# Nanobody mutations against a Comamonadaceae protein

The target is a putative transcriptional regulator from Comamonadaceae.

Target sequence: MNPTAAEKLGIQPFDAADYLQSDEDCAMYLQACIEEAPDDAALFARALGDIARARGMMQLARDTGITREGLYKALGEQGNPSLSTVLKVLHALGLRLQVDPRPDHA

Starting nanobody, numbered sequentially along the chain: EVQLLESGGGEVQPGGSLRLSCAASGFTFSRFFMSWYRQAPGKQREWVSVIAFPRFTKYAESVKGRFTISRDNAKNTLYLQMSSLRAEDTAVYYCVRGSSKYPSTPEDTPPYWGQGTLVTVKP

Co-folded model of the target and the binder:
């Protein structure tokens, strides 16, 4: 093996999907995203897309009834998915929305 | 110009603690996932930890429970709190800027590496 070439090529671009292997990871990731930027729909859609890629876009398309192309578009960089799409995706991923009062009240 | 400047390395006894810092400049720090990697003498670089958001962090199995990654977006600084250090933790530790949270295209945000800071754990 050539360790020098493997070392250089073994440092791949970070992809959040590589760290989203459990339902708990996915829920924590979405919660952290909302806490960091609660009004940023683009960041949320991208985070949901990271989860979809980690769990499998083809299976998600089957479970939601949305085409793979439609999911890539809705959950991509410039996506603005409808609330219906978000809810379908969350349900298919075994996740649910929960609303709590914000803790910052100082 | 992007800069990542690691500090806080040094010599420590087994079981000891160190806190590494990485001062970042030249980019919007809060928009990027940040990581620590390390390279022991004669070995390949290995991933240590990543932080996307203050409450979303991941660790290599070899450091879980002993290392804590954190970031202060107001100070543009990444941290690694290391405790219960062992001889096998001896390495050069690198601060690495990962992907943007808001990439226009993923191909345009390659990883950027700091110079590294040496941590030596001696018997």
């Amino acid at each position: 093996m050539n360790p020098t070439a493997a070392e250089k090529l073994g440092i791949q671009p970070f992809d959040a999907a590589d760290y989203l292997q459990s339902d708990e990871d996915c829920a924590m990731y979405l919660q952290a995203c909302i806490e960091e930027a609660p009004d940023d729909a683009a960041l949320f859609a991208r985070a949901l897309g990271d989860i979809a890629r980690a769990r499998g876009m083809m299976q998600l398309a089957r479970d939601t009834g949305i085409t793979r192309e439609g999911l890539y578009k809705a959950l991509g960089e410039q996506g603005n998915p409808s609330l219906s799409t978000v809810l379908k995706v969350l349900h298919a991923l075994g996740l649910r929305l929960q609303v709590d009062p914000r803790p910052d009240h100082a | 110009e992007v800069q990542l400047l690691e500090s806080g390395g040094g010599e420590v006894q087994p079981g000891g603690s160190l806190r590494l810092s990485c001062a970042a400049s030249g980019f919007t720090f809060s928009r990027f996932f940040m990581s620590w990697y390390r390279q022991a003498p004669g070995k390949q670089r290995e991933w240590v930890s990543v932080i996307a958001f203050p409450r979303f962090t991941k660790y290599a199995e070899s450091v879980k429970g002993r290392f804590t990654i954190s970031r202060d977006n107001a100070k543009n600084t990444l941290y690694l709190q290391m405790s219960s250090l062992r001889a096998e933790d001896t390495a050069v530790y690198y601060c690495v800027r990962g992907s943007s949270k808001y990439p226009s295209t993923p191909e345009d945000t390659p990883p950027y590496w700091g110079q590294g800071t040496l941590v030596t754990v001696k018997p």

All structures, and all verdicts on whether a mutation helps, harms or preserves binding, are computed rather than measured.

## Step 1

Q: My budget covers only predicted improvements. Does p.Ser99Gly qualify?

A: It does; modelled binding rises, and this variant becomes the template, the design that further mutations build on. In CDR3, Ser99 packs against target Phe14 and hydrogen-bonds to its backbone. Glycine only grazes Phe14 and the pose shifts, so removing the side chain may let the loop settle better.

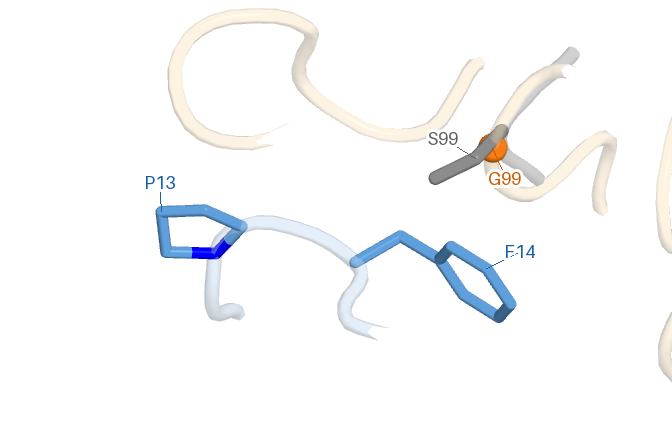
Mutation p.Ser99Gly beside target Pro13 and Phe14, with the old side chain gray, the new orange and target residues blue. Here and below, any dashes link polar atoms that lie close in one sampled model; the text goes by what most predictions agree on, which may be fewer bonds.

## Step 2

Q: Would a variant with p.Ser30His, p.Gly98Ala, p.Pro103Gln and p.Ser104Lys bind the target better or worse than the template?

A: Better, by prediction, and all four are carried forward. In a shifted pose, Ala98 packs against target Phe14, Gln103 hydrogen-bonds with target Phe14 and Arg46, and Lys104 rests on target Glu77. His30, like serine, hardly reaches target Glu36. No single mutation can take the credit.

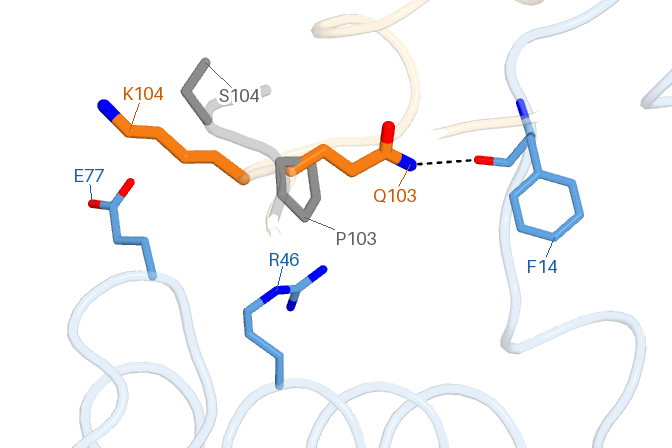
Mutations p.Pro103Gln and p.Ser104Lys with target Phe14, Arg46 and Glu77.

## Step 3

Q: Would p.Pro110Arg hurt the binder's grip?

A: No, it is predicted to improve it, and it joins the template. Neither residue at this CDR3 position contacts the target consistently, so the effect may be indirect. Binder Thr109 gains a backbone-to-backbone hydrogen bond with target Phe14, and Lys104 a salt bridge with target Asp50, although Gln103 loses its hydrogen bonds.

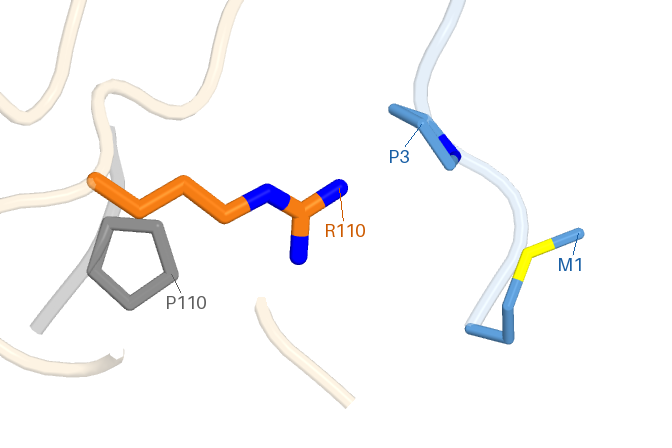
Mutation p.Pro110Arg with target Met1 and Pro3.

## Step 4

Q: Does p.Lys58Trp earn a place in a budget reserved for improvements?

A: It doesn't; predicted binding falls, and the template stays. Tryptophan keeps this CDR2 position against target Tyr19 but cannot form lysine's salt bridge with target Asp25, suggesting that charge matters more than bulk here.

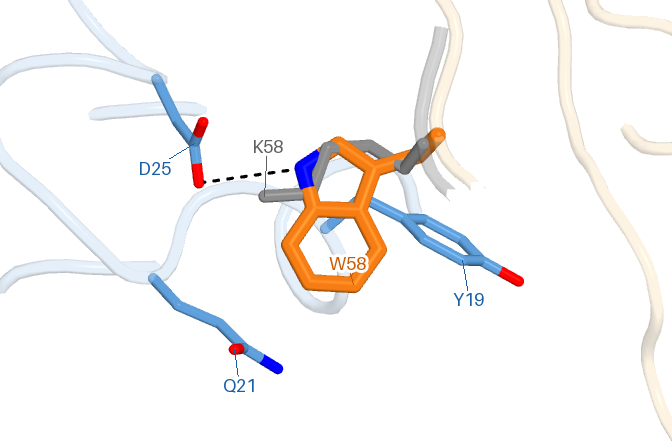
Mutation p.Lys58Trp with target Tyr19, Gln21 and Asp25.

## Step 5

Q: Would a variant with p.Phe33Tyr, p.Gly99Glu, p.Lys101Met and p.Thr109Ile bind better or worse?

A: Far worse than the template, by prediction. Tyr33 adds hydrogen bonds to target Tyr29 and Asp50, and Glu99 packs against target Phe14, but the pose shifts and Ile109 loses threonine's hold on target Pro13 and Phe14. New hydrogen bonds do not guarantee a better design.

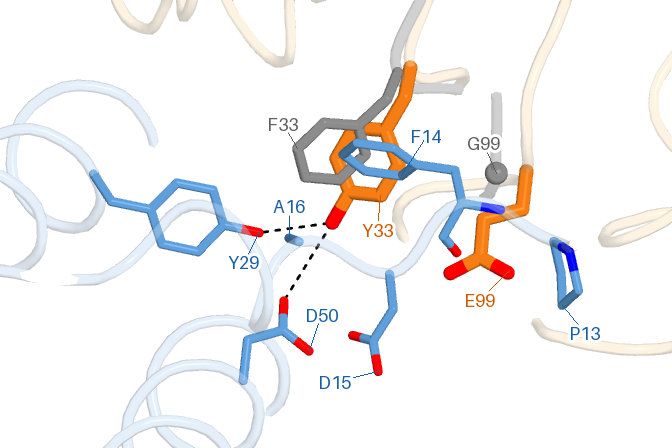
Mutations p.Phe33Tyr and p.Gly99Glu with target Phe14, Ala16, Tyr29 and Asp50.

## Step 6

Q: Would p.Phe33Arg, p.Phe56Lys, p.Lys101Arg and p.Lys104Asp loosen the grip?

A: Yes, predicted binding weakens greatly, and the variant cannot be placed reliably. In the template, Phe33 lies against target Phe14, Ala16 and Tyr29, and binder Phe56 against target Leu20, Asp25, Met28 and Tyr29. Charged replacements probably suit these mostly nonpolar surfaces poorly.

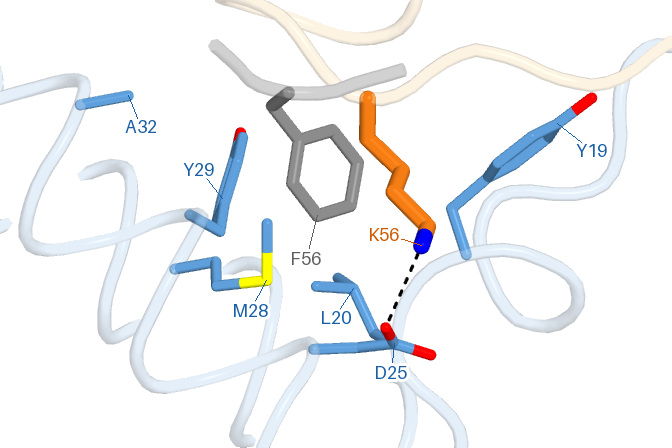
Mutation p.Phe56Lys with target Leu20, Asp25, Met28 and Tyr29.

## Step 7

Q: I can fund only expected gains. Does p.Gly99Lys with p.Thr109Ala qualify?

A: It doesn't; modelled binding drops sharply. Lys99 brings positive charge near target Arg53, a likely repulsion. The pose shifts, and the binder loses both the backbone bond from position 109 to target Phe14 and the salt bridge from Lys104 to target Asp50.

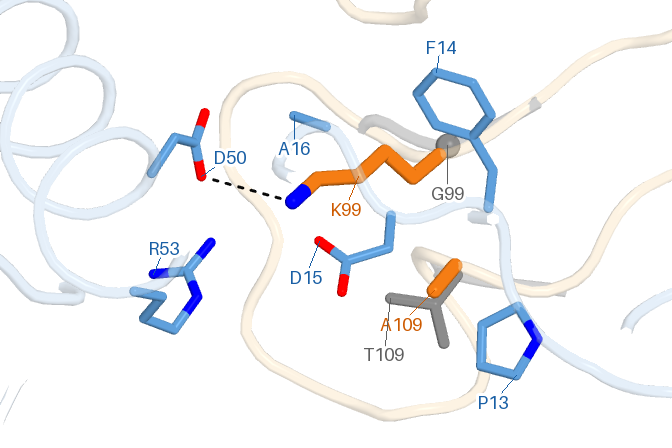
Mutations p.Gly99Lys and p.Thr109Ala with target Pro13, Phe14, Asp50 and Arg53.

## Step 8

Q: Would the p.Phe33Leu variant bind better or worse than the template?

A: Much worse, in the model. In a shifted pose, this CDR1 leucine touches target Ala16 and Tyr19 but gives up target Phe14 and Tyr29. Hydrophobicity alone seems insufficient; the flat ring probably spans those two aromatics better.

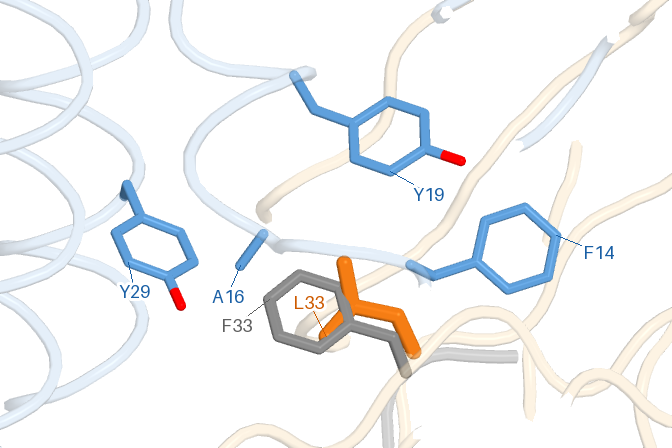
Mutation p.Phe33Leu with target Phe14, Ala16, Tyr19 and Tyr29.

## Step 9

Q: Would p.Thr109Ser hurt the binder's hold?

A: No, binding is expected to stay about level, and the template keeps threonine. Serine loses the packing against target Pro13 but preserves the backbone bond with target Phe14, which may be the more important contact.

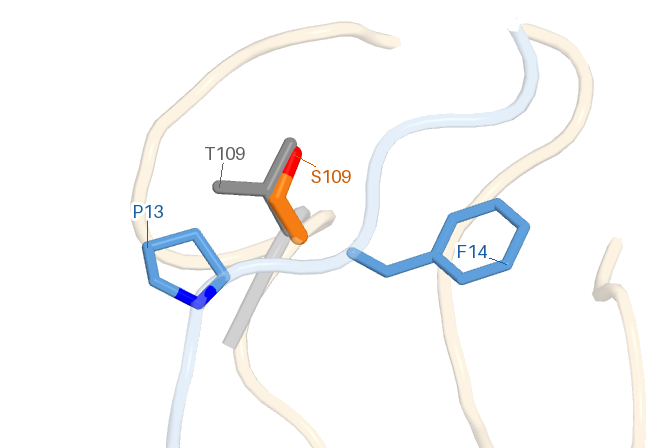
Mutation p.Thr109Ser with target Pro13 and Phe14.

## Step 10

Q: If I pay only for improvements, does p.Ala98Ile with p.Gly99Leu make the cut?

A: No; computed binding falls steeply. Ile98 still meets target Phe14, but the nanobody adopts a different pose, with Leu99 on the helix bearing target Tyr29, Ala32, Cys33 and Glu36. The original arrangement probably lacks room for this much bulk.

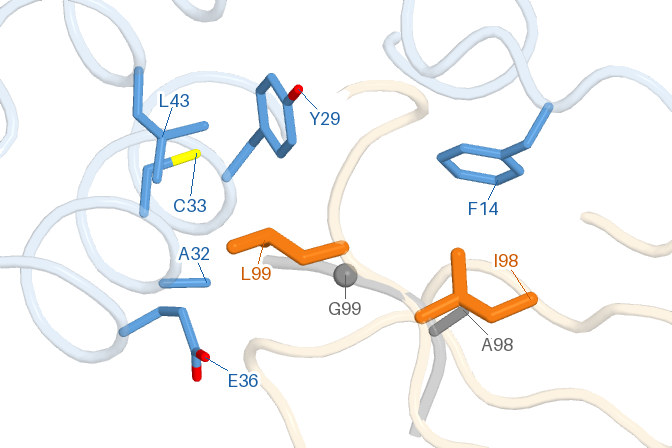
Mutations p.Ala98Ile and p.Gly99Leu with target Phe14, Tyr29 and Cys33, the old binder laid onto the new pose.

## Step 11

Q: Would the variant carrying p.Gln103Pro and p.Lys104Ser bind the target better or worse than the template?

A: Better, by prediction, and this pair of starting residues returns to the template. The Pro103 backbone hydrogen-bonds to target Arg46, and Ser104 to target Glu77. Removing lysine sacrifices the salt bridge with target Asp50 but may relieve repulsion from target Arg53, while proline may steady the loop.

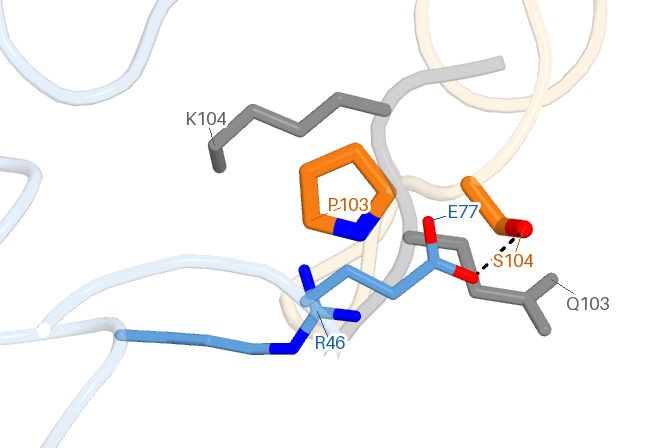
Mutations p.Gln103Pro and p.Lys104Ser with target Arg46 and Glu77, the old binder laid onto the new pose.

## Step 12

Q: Would p.Arg55Ala, p.Phe56Met, p.Pro103Gly and p.Ser104Gly hurt the grip?

A: Yes, severely by prediction, and no trustworthy pose emerges. Alanine cannot keep Arg55's salt bridge with target Glu35, methionine lacks Phe56's ring, and adjacent glycines may slacken CDR3. Any of these could contribute.

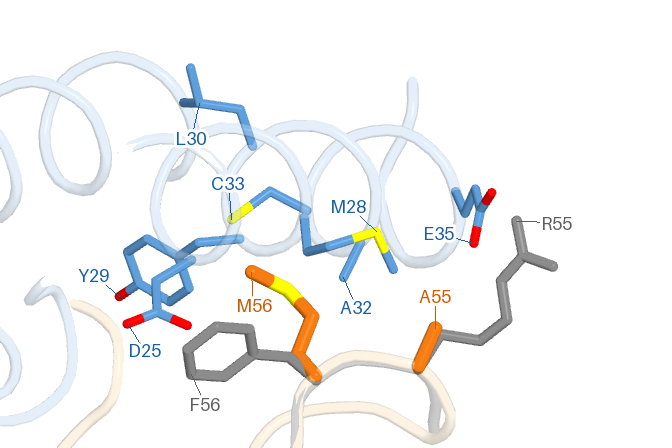
Mutations p.Arg55Ala and p.Phe56Met with target Met28, Tyr29 and Glu35, the variant laid onto the earlier pose.

## Step 13

Q: On a budget for gains alone, do p.Phe56Tyr, p.Tyr102Phe, p.Pro103Ala and p.Ser104Glu together qualify?

A: They don't; predicted binding is far lower. Phe102 lacks the hydroxyl that bonded to target Asp40, and Glu104 puts negative charge beside target Glu77. In the shifted pose, Tyr56 hydrogen-bonds to the backbone of target Tyr19 but leaves target Leu20. Their effects cannot be separated.

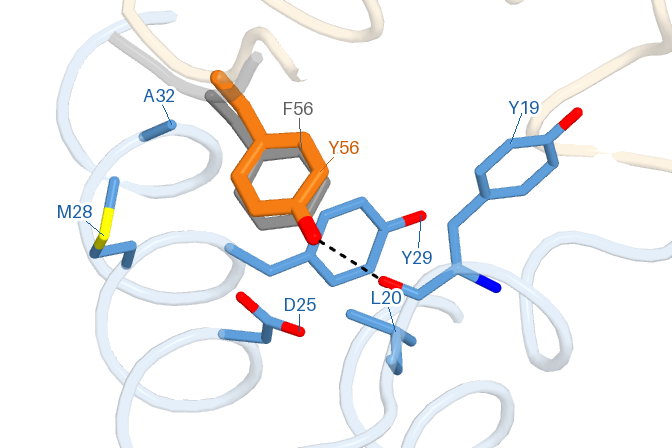
Mutation p.Phe56Tyr with target Tyr19, Leu20, Met28 and Tyr29.

## Step 14

Q: Would the p.Ala52Trp variant bind better or worse than the template?

A: Far worse, as modelled. Ala52 in CDR2 just brushes target Tyr29, whereas tryptophan packs against target Tyr19 and Tyr29. Binder Phe33 loses its own contact with that Tyr29, so the large ring may crowd a useful neighbour.

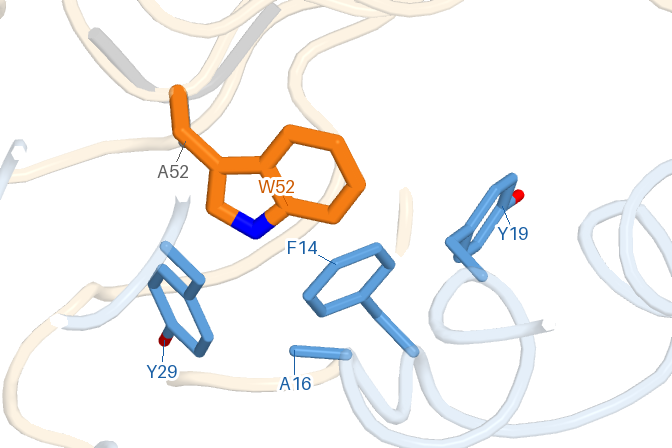
Mutation p.Ala52Trp with target Phe14, Ala16, Tyr19 and Tyr29.

## Step 15

Q: Would p.Ala98Ser with p.Ser104Gly weaken the hold?

A: Yes, binding is expected to weaken. Ser98 still lies against target Phe14, though a polar group may suit that ring less well. Gly104 cannot make serine's side-chain hydrogen bond to target Glu77. Either change could be responsible.

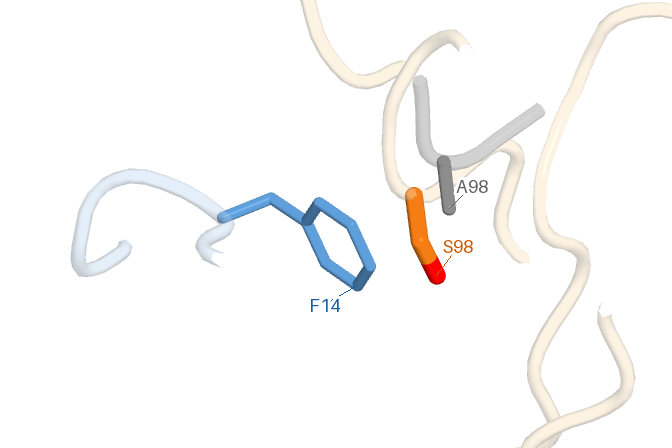
Mutation p.Ala98Ser with target Phe14.

## Step 16

Q: I can afford only improved variants. Does p.Tyr102Asn with p.Pro111Ala count?

A: No; modelled binding drops a long way. Tyr102 covers target Asp40, Leu43 and Arg46, whereas the shorter asparagine keeps only Arg46 and loses the hydrogen bond. The pose shifts too. Binder position 111 makes little contact either way, so losing tyrosine is the likelier cause, though it is not tested alone.

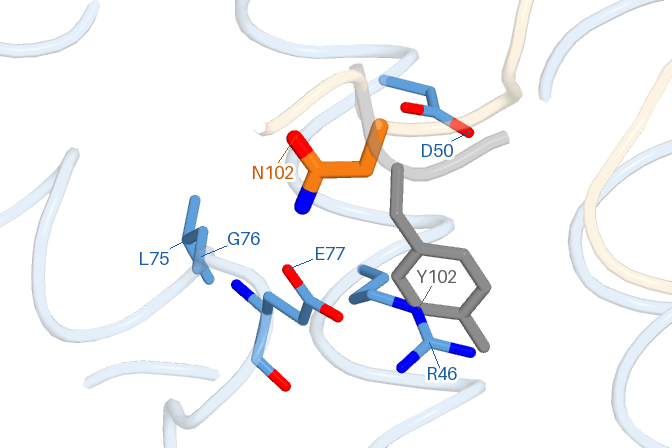
Mutation p.Tyr102Asn with target Arg46, Asp50 and Glu77, the old binder laid onto the new pose.

## Step 17

Q: Would the p.Gly99Ala variant bind better or worse?

A: Far worse than the template, by prediction. Alanine adds packing against target Phe14, yet the pose shifts. Even a methyl group may be too much here, or the loop may need a backbone shape that favors glycine.

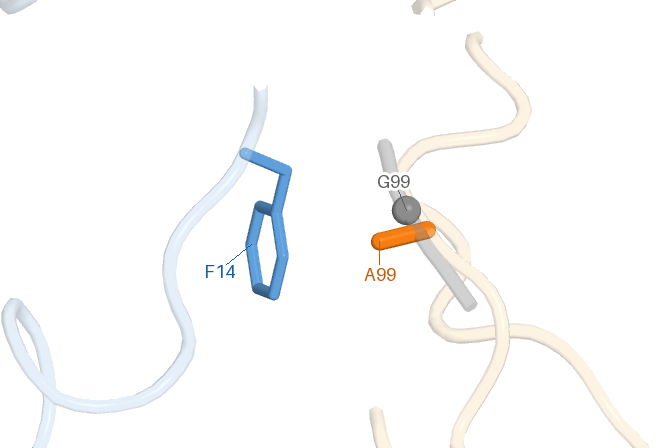
Mutation p.Gly99Ala with target Phe14.

## Step 18

Q: Would p.His30Tyr with p.Phe33Leu hurt the binder's grip?

A: Yes, the predicted loss is large. Binder position 30 has no lasting target contact with either residue. Leu33 again lets go of target Phe14 and Tyr29 as the pose shifts, echoing its effect alone in step 8.

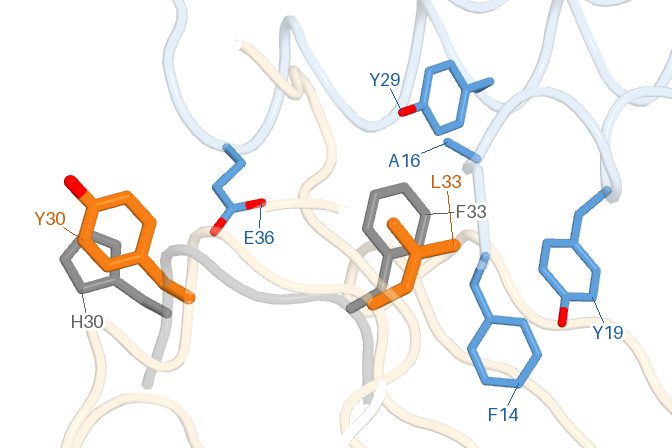
Mutations p.His30Tyr and p.Phe33Leu with target Phe14, Ala16, Tyr29 and Glu36.

## What the predictions favor

The best design is the template from step 11, predicted to bind far better than the start. It carries p.Ser30His, p.Gly98Ala, p.Ser99Gly and p.Pro110Arg.

Final sequence: EVQLLESGGGEVQPGGSLRLSCAASGFTFHRFFMSWYRQAPGKQREWVSVIAFPRFTKYAESVKGRFTISRDNAKNTLYLQMSSLRAEDTAVYYCVRAGSKYPSTPEDTRPYWGQGTLVTVKP

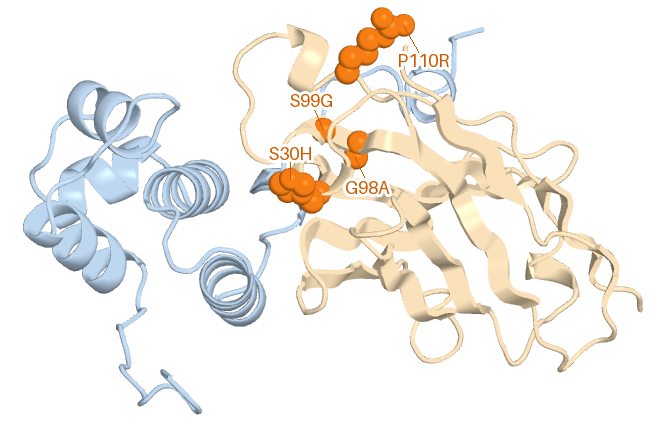
The final complex, with the target pale blue, the binder pale orange and side chains that differ from the start as orange spheres.

The predictions favor an aromatic core. Binder Phe33 spans target Phe14, Ala16 and Tyr29, while binder Phe53 and Phe56 cover the helix around that tyrosine. Binder Tyr102 lies across target Asp40, Leu43 and Arg46. Around them, binder Lys58 and Arg55 pair with target Asp25 and Glu35, respectively. Of these positions, only 33 and 58 are tested singly.

In CDR3, the models prefer glycine at 99, a small nonpolar alanine at 98, and proline with serine at 103 and 104. Threonine or serine at 109 keeps the backbone bond to target Phe14, and arginine at 110 helps without a steady contact of its own.

The predictions disfavor every side chain tried at binder position 99, leucine at 33, tryptophan at 52 or 58, and combinations that strip away the interface's rings or add like charges beside target Arg53 or Glu77 while losing hydrogen bonds.